# A minibinder against a bacterial STAS/SEC14 domain protein

The target is a bacterial STAS/SEC14 domain-containing protein, or possibly one domain of it.

Target sequence: MTLQAHGHFKMQRQGQVLICQPSGPFNLMGAMAYESAFSQQFAQLRDAPWGIVEVATEFEAAGPEVLARFRRQFGWCAANGCAFLAVVLAGSFKQYLADQIFHDLPFQEVRYFGQTDEALHWLKQQLAAKQA

The site combines target loops, which carry His6, Pro25 and the stretch from Phe59 to Gly63, with helical residues including Pro64, Ser92, Phe93, Lys94, Tyr96 and Leu97. The binder has 66 residues in three helices.

Starting binder sequence: SLELLDRMIGELDDQDLADAEEFFDDFIASLIDLLAEDDDDELESAVAVYRLVRRRIREERARRAQ

Nothing here rests on experiment: every structure and outcome is computed. Each variant is made from, and compared with, the incumbent, the best design so far. All mutations are in the binder, and target residues are identified as such.

## Helices 2 and 3 at the interface

What happens when phenylalanine 23, on helix 2, is mutated to tyrosine? The starting design has no reliable placement on the target, so Phe23 has no contacts to assign. The variant is disfavored by the calculation and is not reliably placed either. The added hydroxyl may be costly to bury, but no contacts confirm this.

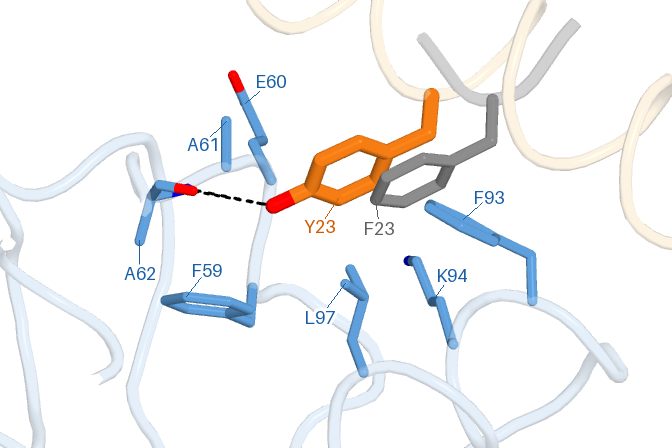
Phenylalanine 23 (old side chain, gray) to tyrosine (new, orange), with target residues in blue, including Glu60, Ala61, Phe93 and Lys94. Dashes in these pictures mark polar contacts in a single prediction; some don't hold up in repeat predictions, and the text doesn't count them.

How does mutating tyrosine 50 to methionine, on helix 3, affect the design? The contacts of Tyr50 are likewise unknown. Computed binding goes down, and the starting design remains the incumbent. A flexible chain replaces a ring and its hydroxyl, but with the binder's position still uncertain, the cause stays open.

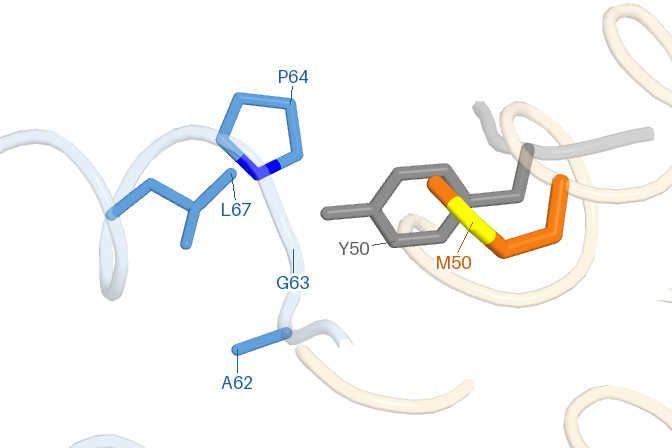
Tyrosine 50 to methionine, with target Ala62, Gly63, Pro64 and Leu67.

What follows from mutating aspartate 26 to arginine, a charge reversal on helix 2? Asp26 has no assignable contacts. The modelled interface improves, and this variant becomes the incumbent. The binder now has a defined position, with Arg26 near target Lys94. Two neighboring positive charges do not explain a gain; perhaps arginine instead eases repulsion within the binder's very acidic helix.

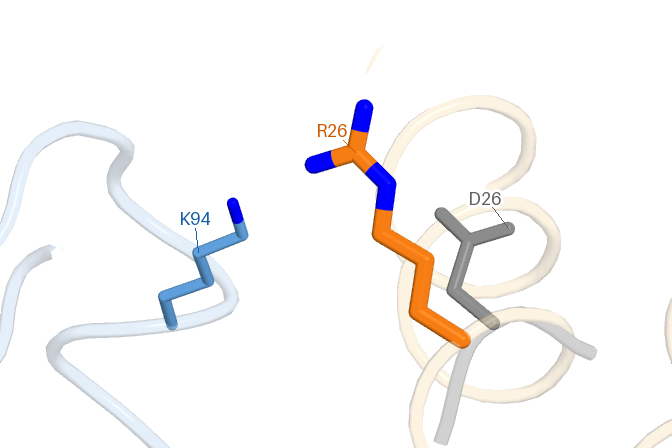
Aspartate 26 to arginine, with target Lys94.

What is the effect of mutating phenylalanine 24 to glutamate? In the incumbent, this helix 2 ring rests against target Phe93. The mutation is predicted to destabilize the complex greatly, and no dependable binding mode remains. A carboxylate probably makes a poor partner for an aromatic surface, where it would shed water with little in return.

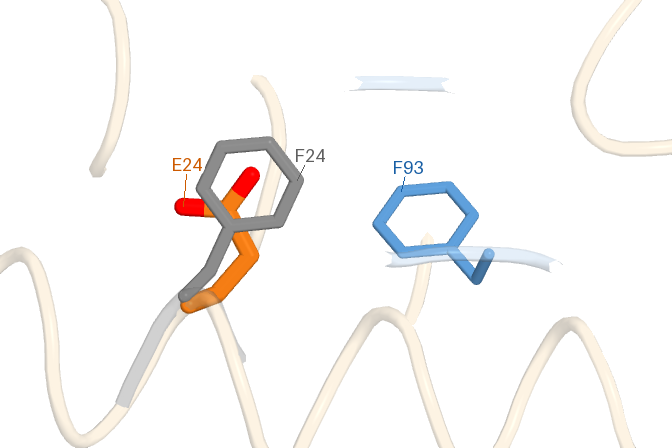
Phenylalanine 24 to glutamate, overlaid on the incumbent's pose, with target Phe93.

What if arginine 26 is mutated to tryptophan and phenylalanine 27 to arginine? On helix 2, Arg26 lies near target Lys94, and Phe27 contacts target Ala61. Computed binding goes down sharply, and the binder loses its defined position. Putting a charge where a ring meets a small nonpolar residue is a plausible cause, though neither mutation is tested alone.

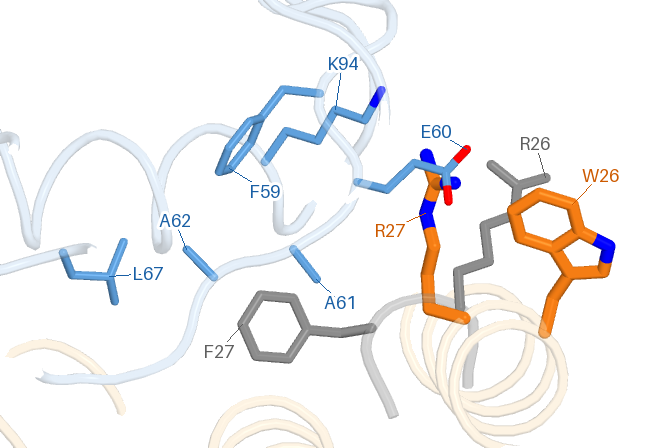
Arginine 26 to tryptophan and phenylalanine 27 to arginine, with target residues including Glu60, Ala61 and Lys94.

How does the design respond to mutating phenylalanine 24 to tryptophan? This enlarges the ring that touches target Phe93. The modelled interface deteriorates, though less than with glutamate, and the placement becomes uncertain. Taken together, the two results suggest that position 24 needs a particular size and shape as well as nonpolar character.

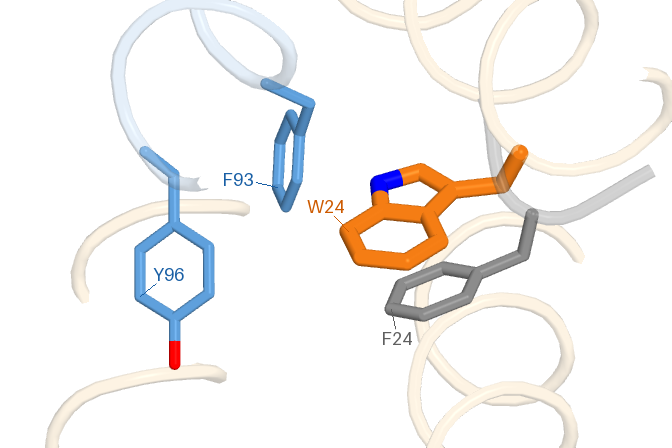
Phenylalanine 24 to tryptophan, with target Phe93 and Tyr96.

On helix 3, what comes of mutating glutamate 42 to leucine and alanine 46 to methionine? Glu42 sits near the like-charged target Glu65, while Ala46 lies against target Pro64. The pair is strongly disfavored by the calculation and yields no trustworthy arrangement. Methionine may crowd a space suited to alanine, outweighing any relief of repulsion, but the two effects cannot be separated.

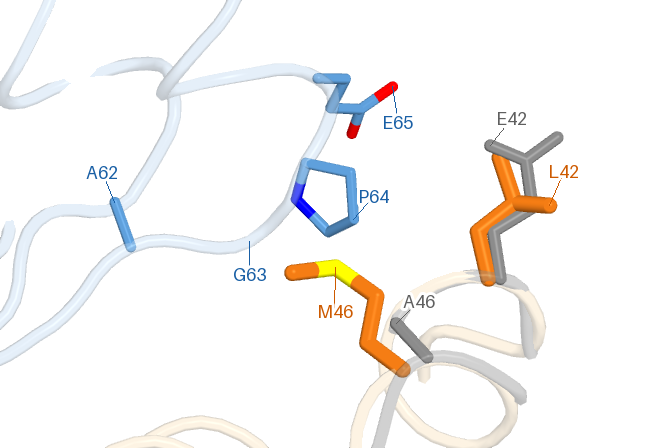
Glutamate 42 to leucine and alanine 46 to methionine, overlaid on the incumbent's pose, with target Ala62 through Glu65.

## Along the length of helix 2

What does mutating serine 30 to histidine do? Ser30 nestles against target Pro25 and hydrogen-bonds to target Glu60. The modelled interface deteriorates severely, leaving no contacts that can be trusted. The bulkier imidazole probably cannot fit beside the proline while reproducing the hydrogen bond of the small serine.

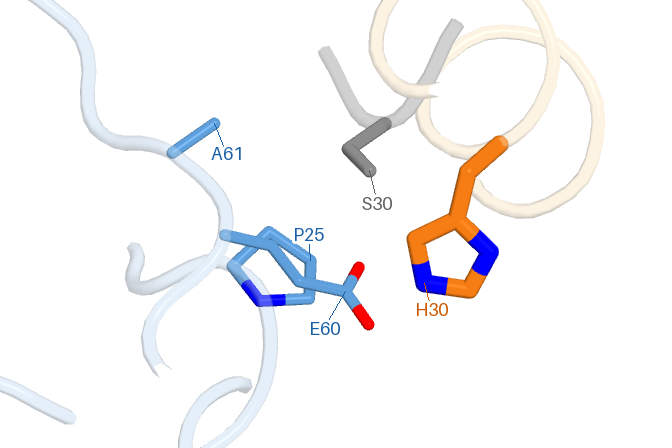
Serine 30 to histidine, with target Pro25, Glu60 and Ala61.

Nearer the start of the helix, how does mutating aspartate 19 to serine turn out? Asp19 only grazes target Phe93. Computed binding goes down steeply, and the binder no longer docks convincingly. So faint a contact does not explain the loss, though the charge or reach of aspartate may matter.

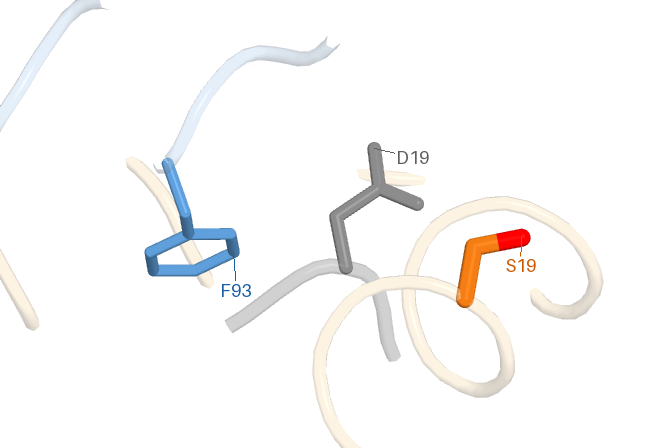
Aspartate 19 to serine, with target Phe93.

What happens when serine 30 to histidine is combined with leucine 31 to tyrosine? Ser30 engages target Pro25 and Glu60, and Leu31 covers target Ala61 and Ala62. The combination is predicted to destabilize the complex severely, and its geometry is unresolved. Histidine alone already causes a large loss, so tyrosine evidently fails to rescue it, while its own effect remains unknown.

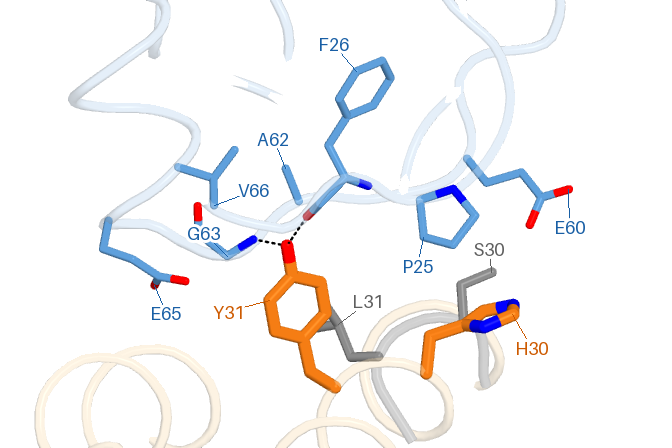
Serine 30 to histidine and leucine 31 to tyrosine, with target residues including Pro25, Glu60 and Ala62.

What results from mutating aspartate 16 to threonine? Asp16 forms a hydrogen bond with target Ser92. Computed binding goes up, and Thr16 joins Arg26 in the new incumbent. Threonine keeps the hydrogen bond and also packs against target Ser92 and Phe93, probably because its hydroxyl and methyl groups suit this boundary between polar and nonpolar surface.

The binder also shifts. Leu12 reaches target Phe93 and Tyr96, and Asp19 hydrogen-bonds to the backbone of target Ser92. In exchange, Leu31 leaves target Ala61 and Ala62, and Glu37 leaves target His6.

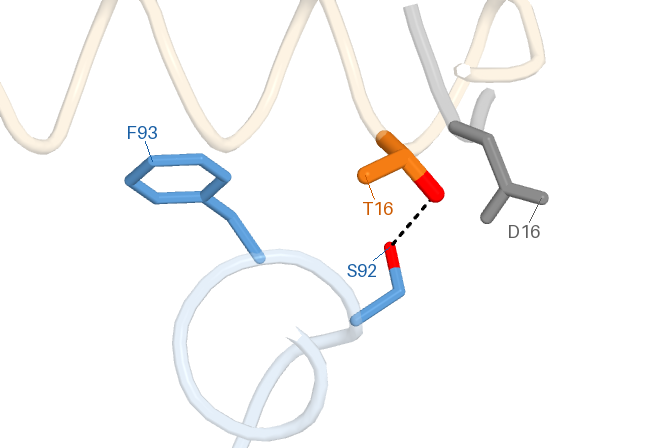
Aspartate 16 to threonine, with target Ser92 and Phe93.

Toward the far end of the helix, what if leucine 34 is mutated to phenylalanine? Leu34 leans on target His6. The variant is heavily disfavored by the calculation and has no well-defined position. Aromatic rings can pair with histidine, but here the larger, flat side chain may not fit where leucine does.

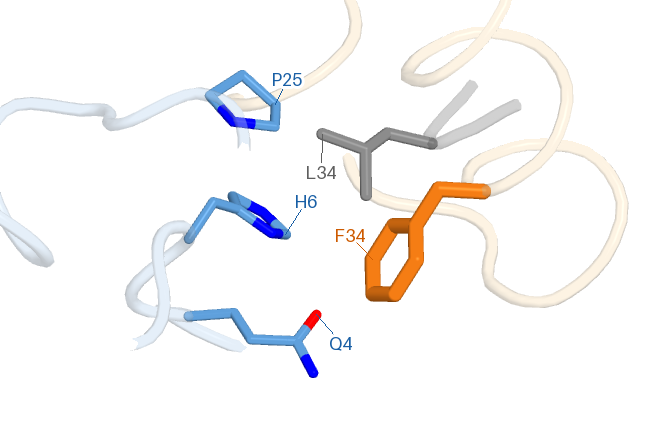
Leucine 34 to phenylalanine, with target Gln4, His6 and Pro25.

How do the mutations alanine 20 to serine and phenylalanine 24 to leucine fare together? Both original residues press against target Phe93. The modelled interface deteriorates greatly, and the docking becomes unreliable. Serine adds polarity and leucine removes a ring, so either could weaken the nonpolar enclosure of target Phe93; their shares are unknown.

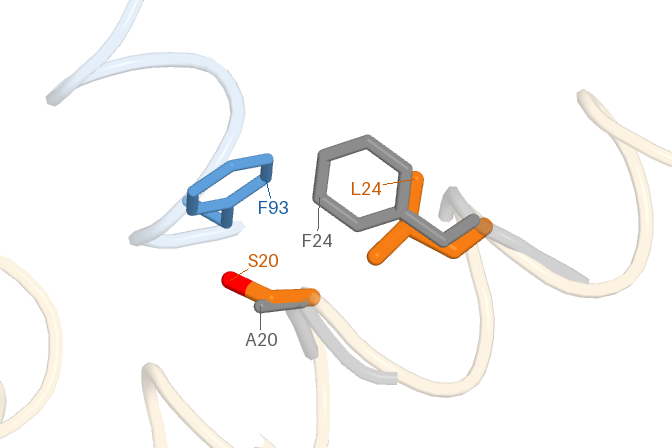
Alanine 20 to serine and phenylalanine 24 to leucine, overlaid on the incumbent's pose, with target Phe93.

## Helix 3 and the target's amino terminus

What is the consequence of mutating glutamate 42 to proline? In the current incumbent, Glu42 touches target Met1. The mutation is predicted to destabilize the complex. Pro42 makes no lasting target contact, and the distant Leu12 loses its hold on target Phe93. Proline's constrained backbone may alter the start of helix 3 and, through it, how the binder sits.

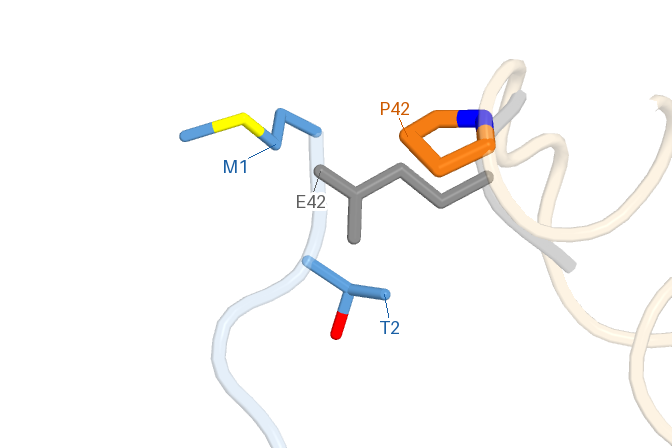
Glutamate 42 to proline, with target Met1 and Thr2.

Farther along helix 3, what does mutating leucine 52 to threonine bring? Leu52 has no consistent contact with the target. Computed binding is essentially unchanged, so the incumbent keeps its leucine. Thr52 also stays clear of the target, which probably explains the tolerance. A hydrogen bond appears between Glu11 and target Tyr96 without evident net benefit.

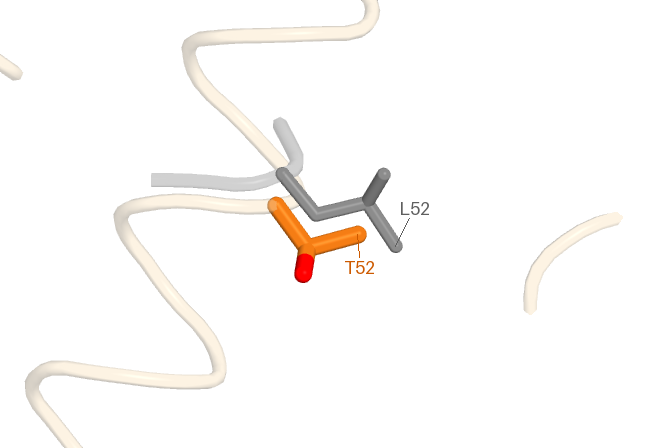
Leucine 52 to threonine, with no target residue near enough to be drawn.

## Helices 1 and 2 and an acidic loop

What follows from mutating phenylalanine 23 to leucine? From helix 2, Phe23 now contacts target Glu60, Ala61, Phe93, Lys94 and Leu97. Computed binding goes down by a wide margin, and no credible placement survives. Leucine is probably too small to bridge the target's loop and helix. Since tyrosine is also disfavored, in the starting design, an unsubstituted ring seems the best fit of the three.

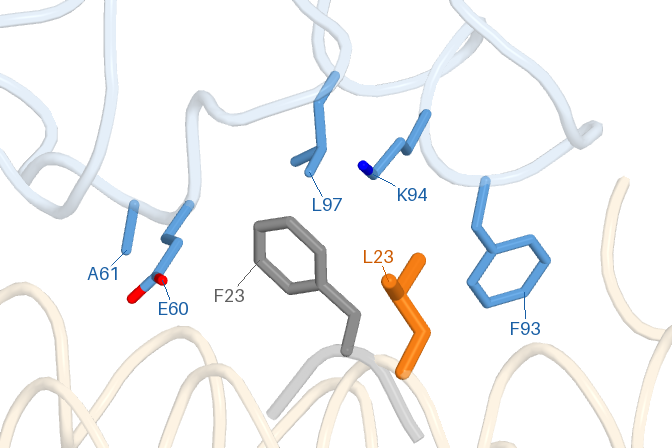
Phenylalanine 23 to leucine, with target Glu60, Ala61, Phe93, Lys94 and Leu97.

What happens with the mutations leucine 5 to phenylalanine, on helix 1, and aspartate 39 to glycine, in the loop after helix 2? Neither original residue touches the target consistently. The modelled interface improves greatly, and both mutations enter the incumbent. Phe5 merely brushes target Ala62 and Pro64, and Gly39 makes no persistent contact.

Elsewhere, Leu4 now meets target Pro64, Met8 meets target Phe93 and Phe24 meets target Ala62, while Phe23 releases target Ala61. The benefit therefore looks indirect. The ring might reseat helix 1, or glycine might relax the acidic loop, but neither mutation can be credited alone.

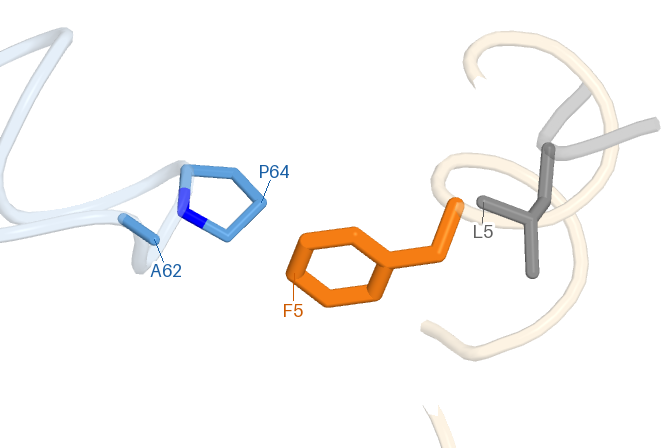
Leucine 5 to phenylalanine, with target Ala62 and Pro64.

How does the design respond to mutating aspartate 19 to tyrosine and phenylalanine 24 to isoleucine? On helix 2, Asp19 now hydrogen-bonds to both the backbone and side chain of target Ser92, and Phe24 contacts target Ala62 and Phe93. The variant is strongly disfavored by the calculation, and neither new residue maintains a target contact.

The binder moves, bringing Phe27 onto target Phe59 and Leu31 onto target Ala61 and Ala62. Meanwhile Leu4, Phe23 and Phe27 lose target Pro64, Glu60 and Pro25, respectively. Losing polar and aromatic anchors together is the likely cause, though their separate costs are unknown.

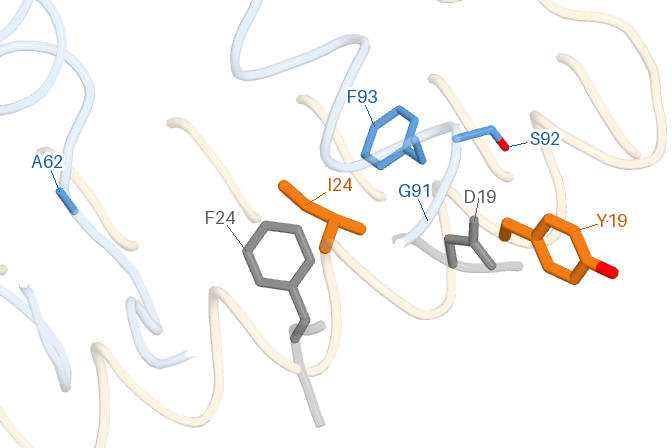
Aspartate 19 to tyrosine and phenylalanine 24 to isoleucine, with target Ala62, Gly91, Ser92 and Phe93.

## The whole interface

The best design carries leucine 5 to phenylalanine, aspartate 16 to threonine, aspartate 26 to arginine and aspartate 39 to glycine. Its computed binding is far better than that of the start, and its interface is predicted with confidence.

Final binder sequence: SLELFDRMIGELDDQTLADAEEFFDRFIASLIDLLAEDGDDELESAVAVYRLVRRRIREERARRAQ

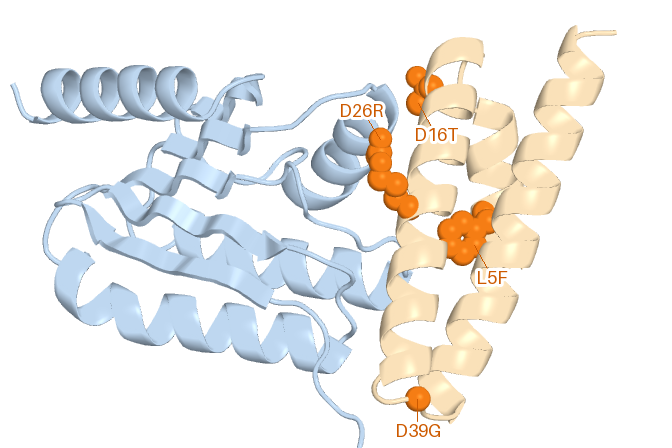
The whole final complex, with the target pale blue, the binder pale orange and the side chains that differ from the start as orange spheres.

The predictions favor an interface carried by helix 2, with a nonpolar enclosure around target Phe93 formed by Ala20, Phe23 and Phe24 together with Met8 and Leu12. Phenylalanine is preferred over every alternative tried at positions 23 and 24. Phe27 extends this aromatic face across target Pro25, Glu60, Ala61 and Ala62.

Short polar side chains are favored on either side: threonine at 16 and aspartate at 19 for target Ser92, and serine at 30 for target Glu60. Around them, Leu31 and Leu34 cover target Pro25, Leu34 and Leu43 meet target His6, Glu42 touches target Leu3, and Leu4 rests on target Pro64. Tyr50 hydrogen-bonds to the backbone of target Gly63. Arg26 and the pairing of Phe5 with Gly39 are also favored, although their direct contacts do not explain why.

The predictions argue against putting charges into the aromatic face, changing ring size at 23 or 24, adding bulk at 30 or 34, replacing Asp19 or Tyr50, and placing proline at 42. They favor closely fitted nonpolar side chains at the center, flanked by small hydrogen-bonding ones.